The starting design is a 113-residue nanobody aimed at Endonuclease V, and modelling finds no reliable way to seat it there. Every structure and every effect on binding described here is computed rather than measured.

Target sequence: EASQMSASPSEELLKQWESEQDRLRQRLLEEDTEAWQRDRNFSGLERVAGVDLSYIKGDHVNACAQLVVLSYPQLEVVYEDSQMVALTAPYLAGFLAFRESSALLERLQRLEHNQPHLLPQVVFVDGNGLLHHREFGLACHLGVLSGLPCVGVAKNLLQVQGVHKGEEHRAQVAALKKAGDSFPLTAASGRVLGKALRSSDNSSKPVYVSVGHKISVDTAVRLTHSCCRYRVPEPIRQ

Starting nanobody: QVQLVESGGGLVQPGRSLRLSCAASGYTYSFGLQAWYRQAPGKQRELVASINLRDDKDYADSVKGRFTISRDNGKNTVYLQMNSLKPEDTAVYYCNVNFGGYWGQGTQVTVSS

Backbone model:
Amino acid sequence: EASQMSASPSEELLKQWESEQDRLRQRLLEEDTEAWQRDRNFSGLERVAGVDLSYIKGDHVNACAQLVVLSYPQLEVVYEDSQMVALTAPYLAGFLAFRESSALLERLQRLEHNQPHLLPQVVFVDGNGLLHHREFGLACHLGVLSGLPCVGVAKNLLQVQGVHKGEEHRAQVAALKKAGDSFPLTAASGRVLGKALRSSDNSSKPVYVSVGHKISVDTAVRLTHSCCRYRVPEPIRQ
Amino acid sequence: QVQLVESGGGLVQPGRSLRLSCAASGYTYSFGLQAWYRQAPGKQRELVASINLRDDKDYADSVKGRFTISRDNGKNTVYLQMNSLKPEDTAVYYCNVNFGGYWGQGTQVTVSS
């Protein structure tokens, strides 16, 4: 049992997890891979999903894993799956997403088995993709592991190297004039990790969109906006 | 609760084929990443092949073109077809789900003239 190993075995487990994350990162695609993604109106897109993992307050093991699938462009619910799960895999700092992505994958596997015709063509993940301190967040894990296009949508800015809440960030947010306006969130390295999107004329607070897998950042922003009736895109709001 | 049982190993001559099976019990078809690993004596365990929900497959360079991973969700089973076996493929083969969350007992494959 990995959690019972002390010094040397813990080092081996960490090395194993780093190696597996490196293999996942090599499979990450930050580009449009599906025909519907290149269409101006997303013709061919019929189903979008949202996933969320919510821990019970004060409990680091028990969480509610949720999956909703909506018709596109109608944004009407066609499938729901919600399950309390126990996340019992070993904890290692920086690798929690391995445990979390597995729980969300189980919801998708159940859908594929029971109603394969409802499998989504893209998944919105309540959380981050590339906009992450390791540039490989939950949406990236889920995307590579499932093989499905994934978009991370976070309600609050995660501060990472070169992306901070400050006067410059507040000024950029204030410059967003209408629904659909966005600005890039650029790391110190010069790499664009995501974009802040003003998703609604009725809210000045943006959502933070980042690539998970098999989608470009510009397509992810455009798709996210098309799924928003309010500030938060419908697959995540539902 | 989850039990993974590998089968299909054995002793074979170079150039021959074997098909490994990994049957899972205690869970439904809810497994995420399914994989085969191997460990030769004195060496670290290494990834051989993996398959995800959309049937995207990944292979170690040393086995590309010779090994094929597949799955049958109806039988809750993952397979590894190993063709053109070489002495270097001698190892204990383990199936794995969810990045080391669940492992089988292993099945020995020995390729020897």

Numbering is sequential along each chain, not by an antibody scheme. Each mutant makes swaps in the parent sequence, the best nanobody so far.

## Mutant 1

Q: Arg54, in CDR2, has no assignable contacts. Which way does predicted affinity move with R54M?

A: Upward, and the swap is kept. Met54 forms a backbone-to-backbone hydrogen bond with target Ser146 and rests against target Gly147 and Leu148. This uncharged patch probably suits a flexible, nonpolar side chain.

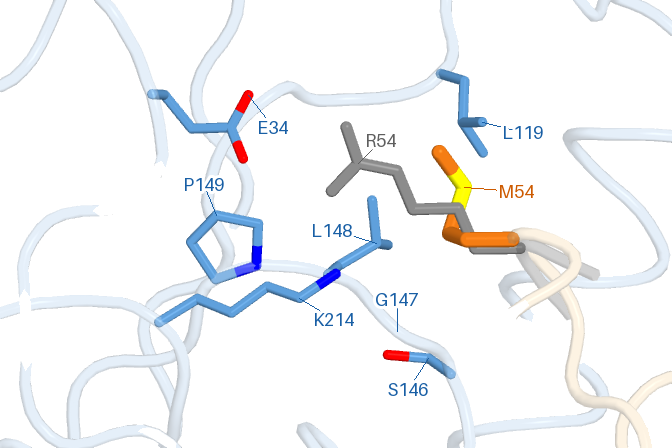
R54M near target Ser146, Gly147 and Leu148, with the old side chain gray, the new one orange and target residues blue. In every panel, a dashed line is a polar contact in that particular model; some don't hold up in repeat predictions, and the text doesn't count them.

## Mutant 2

Q: Leu53, in CDR2, lies against target Glu112 and Ser146. Following L53Y, how does predicted binding compare with the parent sequence?

A: It is far worse, and no dependable pose remains. The ring may be too bulky for leucine's place, so Leu53 stays.

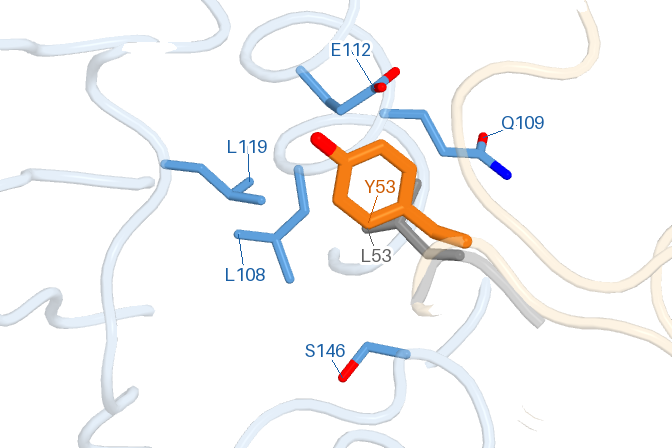
L53Y overlaid on the parent pose, near target Glu112 and Ser146.

## Mutant 3

Q: Tyr29, in CDR1, hydrogen-bonds to target Arg110 and leans on target His113. Would you expect Y29Q to loosen the nanobody's hold?

A: No, the predicted hold is about unchanged. Gln29 makes no lasting contact, suggesting that tyrosine's contacts are dispensable here. Without a gain, the parent sequence stands.

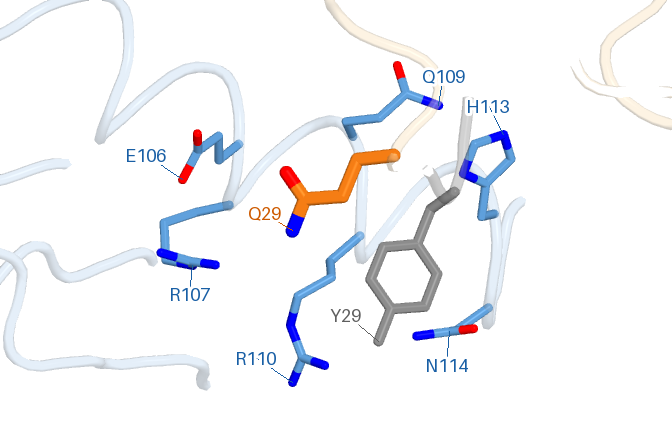
Y29Q near target Arg110 and His113.

## Mutant 4

Q: Asn52, in CDR2, hydrogen-bonds to the backbone of target Val144 and touches target Leu145 and Ser146. Which way does predicted affinity move with N52Y?

A: Sharply downward, with no settled placement, so Asn52 stays. A compact amide can probably reach this backbone where a large ring cannot fit.

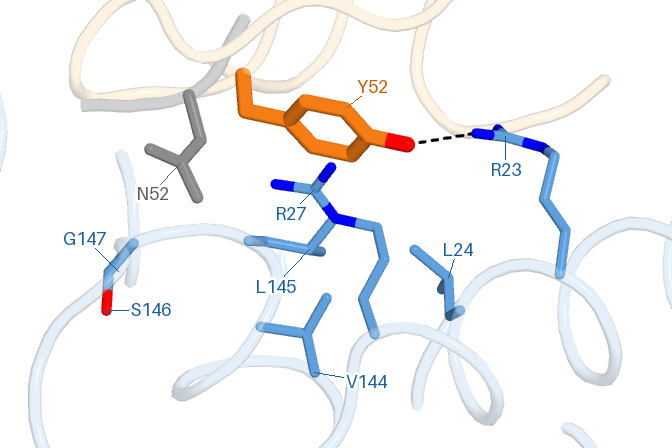
N52Y near target Val144, Leu145 and Ser146.

## Mutant 5

Q: In CDR2, Leu53 and Met54 both meet target Ser146, while Asp58 forms salt bridges with target Arg23 and Arg27. Following L53Q+M54T+D58E, how does modelled binding compare?

A: It is far worse, the pose is uncertain, and the swaps are dropped. Lost nonpolar packing or a longer acid could be responsible, but this mutant cannot separate them.

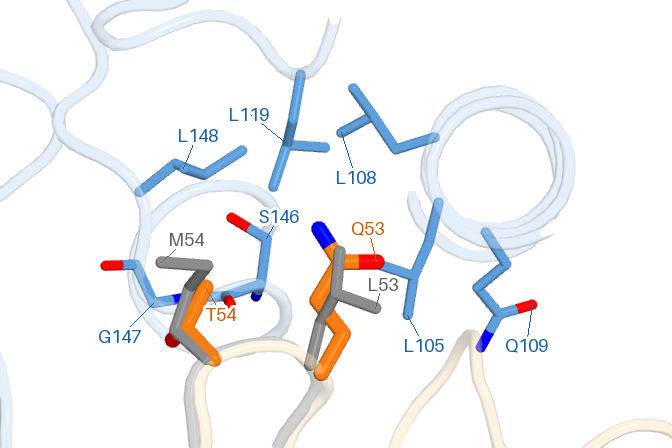
L53Q+M54T overlaid on the parent pose, near target Leu108, Ser146 and Leu148.

## Mutant 6

Q: In CDR2, Ser50 grazes target Arg23 and Asn52 bonds to target Val144; Gly100, in CDR3, has no regular partner. Would you expect S50D+N52G+G100N to loosen the hold?

A: Yes, the predicted hold loosens greatly, leaving no credible pose. Removing the Asn52 amide is one possible cause among the three changes. None is kept.

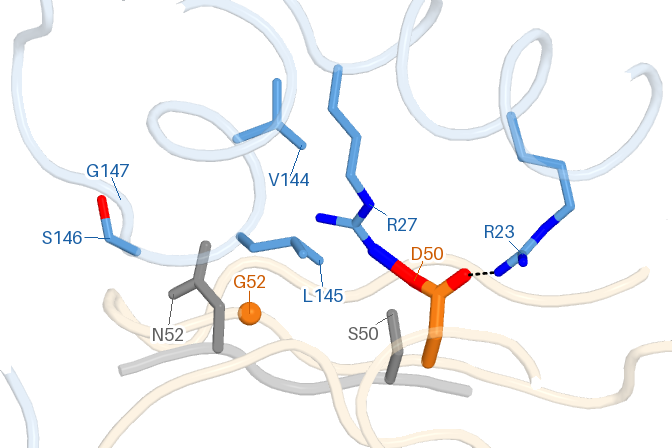
S50D+N52G near target Arg23, Val144 and Leu145.

## Mutant 7

Q: Gly32, in CDR1, just brushes target Gln109. Which way does predicted affinity move with G32T?

A: Downward, so Gly32 stays. Thr32 finds no stable partner, and the nanobody shifts. Its Phe99 gains a backbone hydrogen bond to target Trp17, but Leu33 leaves target Leu145, Tyr37 loses its bond to target Glu20, and Asp58 its bridge to target Arg27. Glycine may permit a loop shape that threonine resists.

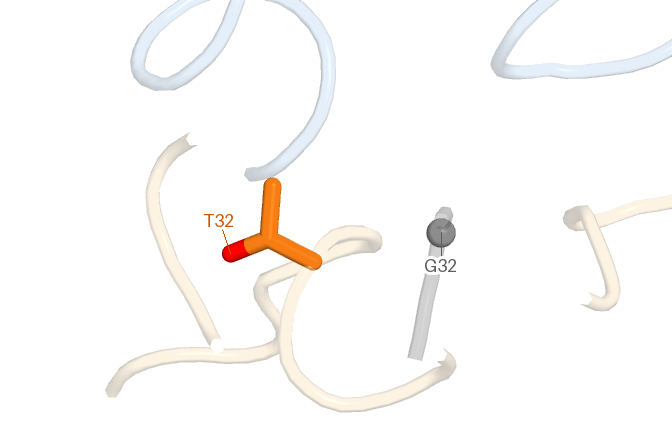
G32T with the parent overlaid on the new pose and no target residue close enough to draw.

## Mutant 8

Q: Met54 lies along target Ser146, Gly147 and Leu148. Following M54T alone, how does predicted binding compare with the parent sequence?

A: It is far worse, with no trustworthy pose, so Met54 stays. Short, branched threonine probably cannot reproduce methionine's packing. This swap could account for mutant 5, though that does not clear its companions.

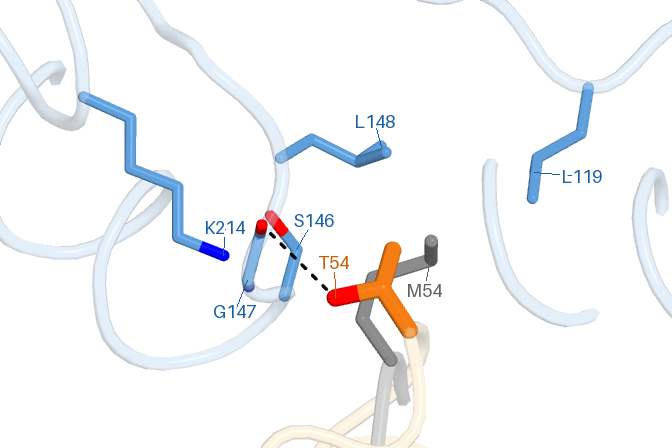
M54T near target Ser146, Gly147 and Leu148.

## Mutant 9

Q: Ser30, in CDR1, skims target Gln109 and Glu112; Asn52 bonds to target Val144, and Asp58 pairs with target Arg23 and Arg27. Would you expect S30D+N52M+D58S to loosen the hold?

A: Yes, the modelled hold loosens greatly, and no clear placement survives. Losing an amide, losing a charge partner for the arginines and adding an acid near target Glu112 could each contribute. The parent sequence stands.

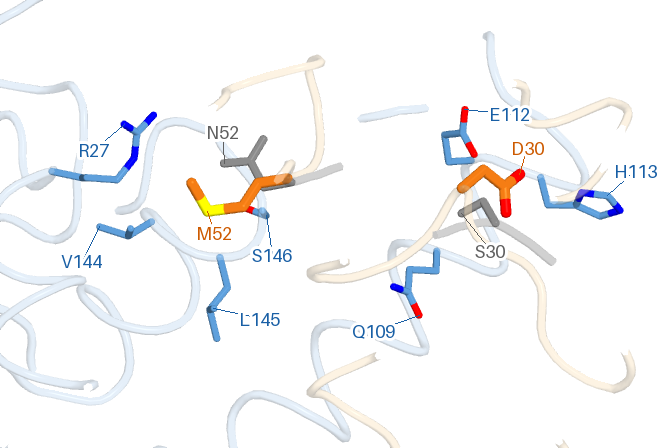
S30D+N52M overlaid on the parent pose, near target Gln109, Glu112 and Val144.

## Mutant 10

Q: Tyr29 bonds to target Arg110, Asn52 to target Val144, and CDR2's Asp56 forms a salt bridge with target Lys214. Which way does predicted affinity move with Y29V+N52T+D56E?

A: Downward, and the swaps are dropped. Glu56 keeps the bridge, but Val29 only grazes target Glu106, and Thr52 only skims target Val144 through Gly147. In the shifted pose, Tyr37 bonds to target Arg23 and Leu53 reaches target Leu108. The lost hydrogen bonds may outweigh these gains, though no single swap can be blamed.

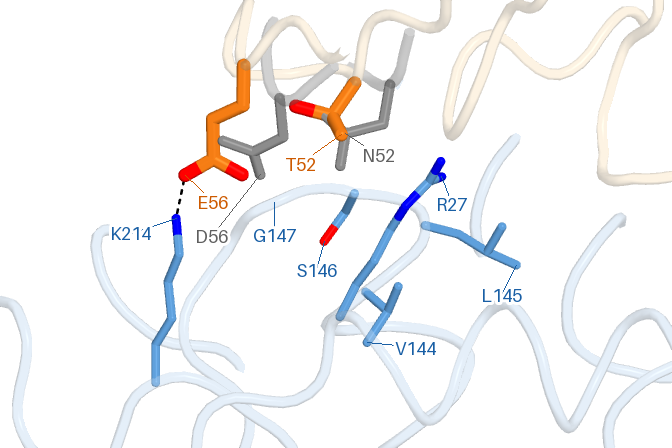
N52T+D56E near target Val144, Ser146 and Lys214.

## Mutant 11

Q: Tyr29 meets target Arg110 and His113. Would you expect Y29L to loosen the hold?

A: Yes, the predicted hold loosens greatly, with no reliable pose, so Tyr29 stays. Lost contacts cannot explain this, since glutamine also gave them up. The position may need some polar character.

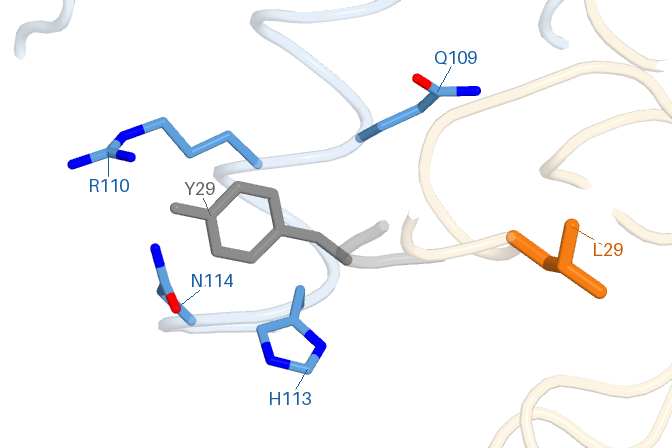
Y29L overlaid on the parent pose, near target Arg110 and His113.

## Mutant 12

Q: Lys57, in CDR2, hydrogen-bonds through its backbone to target Arg27. Following K57P, how does computed binding compare?

A: It is far worse, and the placement becomes uncertain, so Lys57 stays. Proline restricts the backbone and may distort the stretch that presents Asp56 and Asp58 to their positively charged partners.

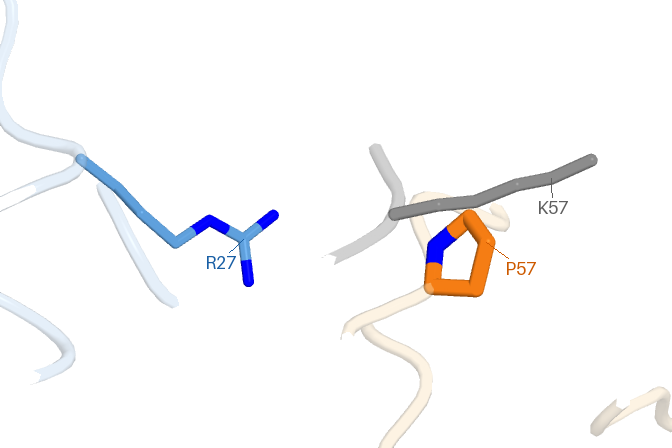
K57P near target Arg27.

## Mutant 13

Q: Phe99, in CDR3, makes no consistent target contact. Which way does predicted affinity move with F99P?

A: Sharply upward, and this becomes the parent sequence. Pro99 nestles against target Ser102, Leu105 and Leu145. As the nanobody shifts, Leu33 meets target Arg27, Tyr37 meets target Arg23, and Leu53 bonds backbone to backbone with target Leu145. The bonds from Tyr37 to target Glu20 and from Asn52 to target Val144 are lost. Proline may stiffen CDR3 while offering a compact nonpolar surface to the leucines.

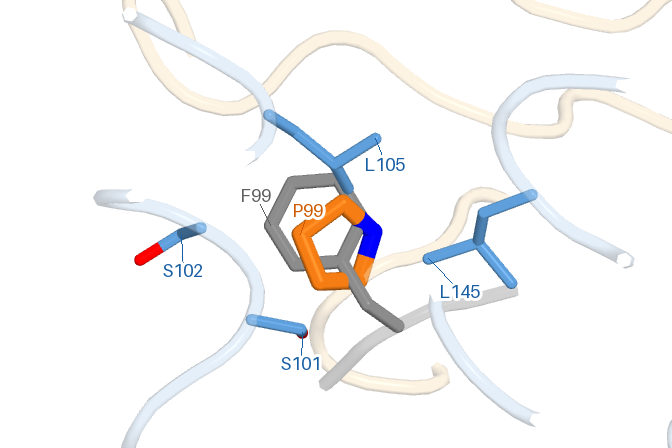
F99P with the parent overlaid on the new pose, near target Ser102, Leu105 and Leu145.

## Mutant 14

Q: Leu53 now touches target Gln109 and Ser146, besides bonding to target Leu145. Following L53Y in this setting, how does predicted binding compare?

A: It is again far worse, so Leu53 stays. Tyr53 lies against target Glu112 and Leu119, and the pose moves. Phe31 gains packing around target Leu108, but Asn96 loses its bond to target Glu20 and Trp103 leaves target Arg23. The ring seems to fit only by displacing the nanobody.

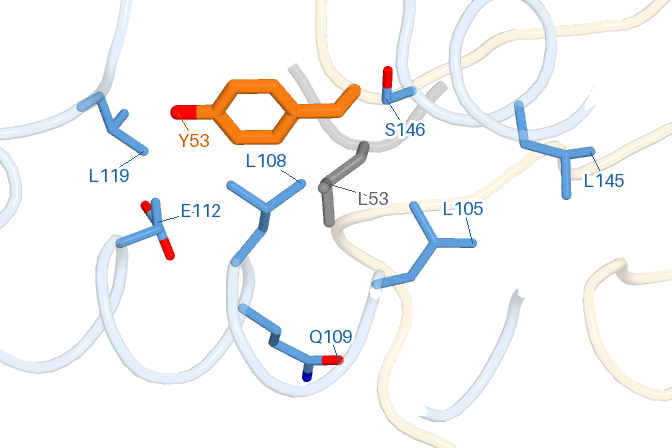
L53Y near target Gln109, Glu112, Leu119 and Ser146.

## Mutant 15

Q: Asn98, in CDR3, hydrogen-bonds to target Glu20 and touches target Leu24 and Leu145. Would you expect N98L to loosen the hold?

A: Yes, the predicted hold loosens greatly, and the parent sequence stands. Leu98 touches target Glu20 and Leu24, but its side chain cannot hydrogen-bond. Asn96 also loses its bond to target Glu20, although Tyr29 gains packing around target Arg110. With these neighbours, polar contact with that glutamate probably matters.

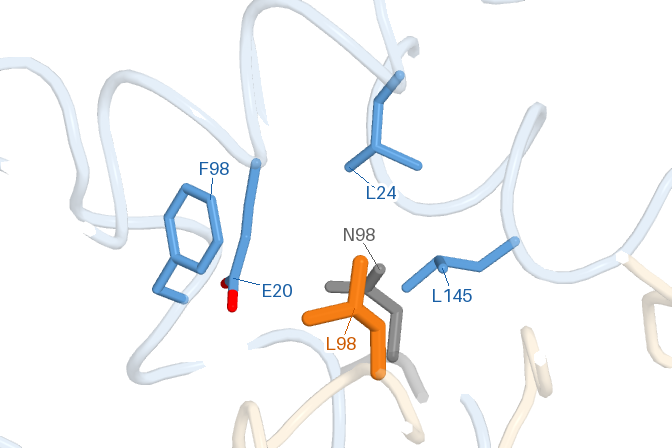
N98L near target Glu20, Leu24 and Leu145.

## Mutant 16

Q: CDR1's Leu33 rests on target Arg27 and Leu145; in CDR3, Asn98 bonds to target Glu20 and the Gly101 backbone to target Gln16. Which way does predicted affinity move with L33Y+N98L+G101N?

A: Upward, and all three are kept. Tyr33 hydrogen-bonds to target Arg23 and joins Leu98 against target Leu145, while Asn101 has no lasting partner. The pose shifts, bonding Tyr27 to target Gln109 and Tyr29 to target Arg110, but breaking Leu53's bond to target Leu145. No swap earns the credit alone; since N98L by itself was harmful, its companions probably change the setting it occupies.

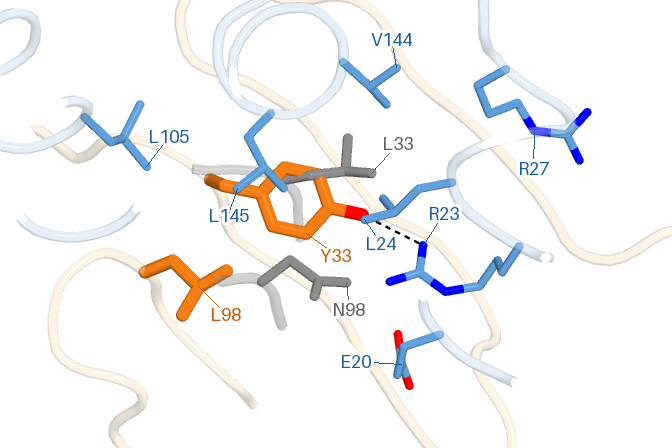
L33Y+N98L near target Glu20, Arg23 and Leu145.

## The resulting design

Mutant 16 is the best overall. It carries L33Y+R54M+N98L+F99P+G101N, has a confidently modelled interface, and is predicted to bind far better than the start.

Final nanobody: QVQLVESGGGLVQPGRSLRLSCAASGYTYSFGYQAWYRQAPGKQRELVASINLMDDKDYADSVKGRFTISRDNGKNTVYLQMNSLKPEDTAVYYCNVLPGNYWGQGTQVTVSS

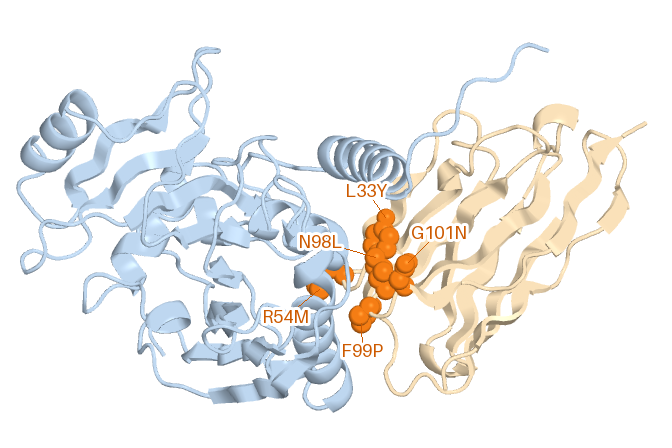
The final complex, with the target pale blue, the nanobody pale orange and side chains that differ from the start as orange spheres.

The predictions favor close packing around target Val144 through Leu148, using a small amide at nanobody position 52, leucine at 53, and flexible, nonpolar methionine at 54. They also favor proline at 99, against the target helix bearing Ser102 and Leu105. Met54 and Pro99 are the gains shown by single swaps; Tyr33 and Leu98 are supported only together with Asn101.

Around this core, the favored design uses polar groups. Asp56 and Asp58 pair with target Lys214 and Arg27, while Tyr27, Tyr29, Ser30, Tyr33 and framework Tyr37 supply hydrogen bonds, though not every such bond is necessarily needed.

In the nanobody, the predictions advise against tyrosine at 52 or 53, arginine or threonine at 54, leucine at 29, threonine at 32, proline at 57, and leucine at 98 on its own.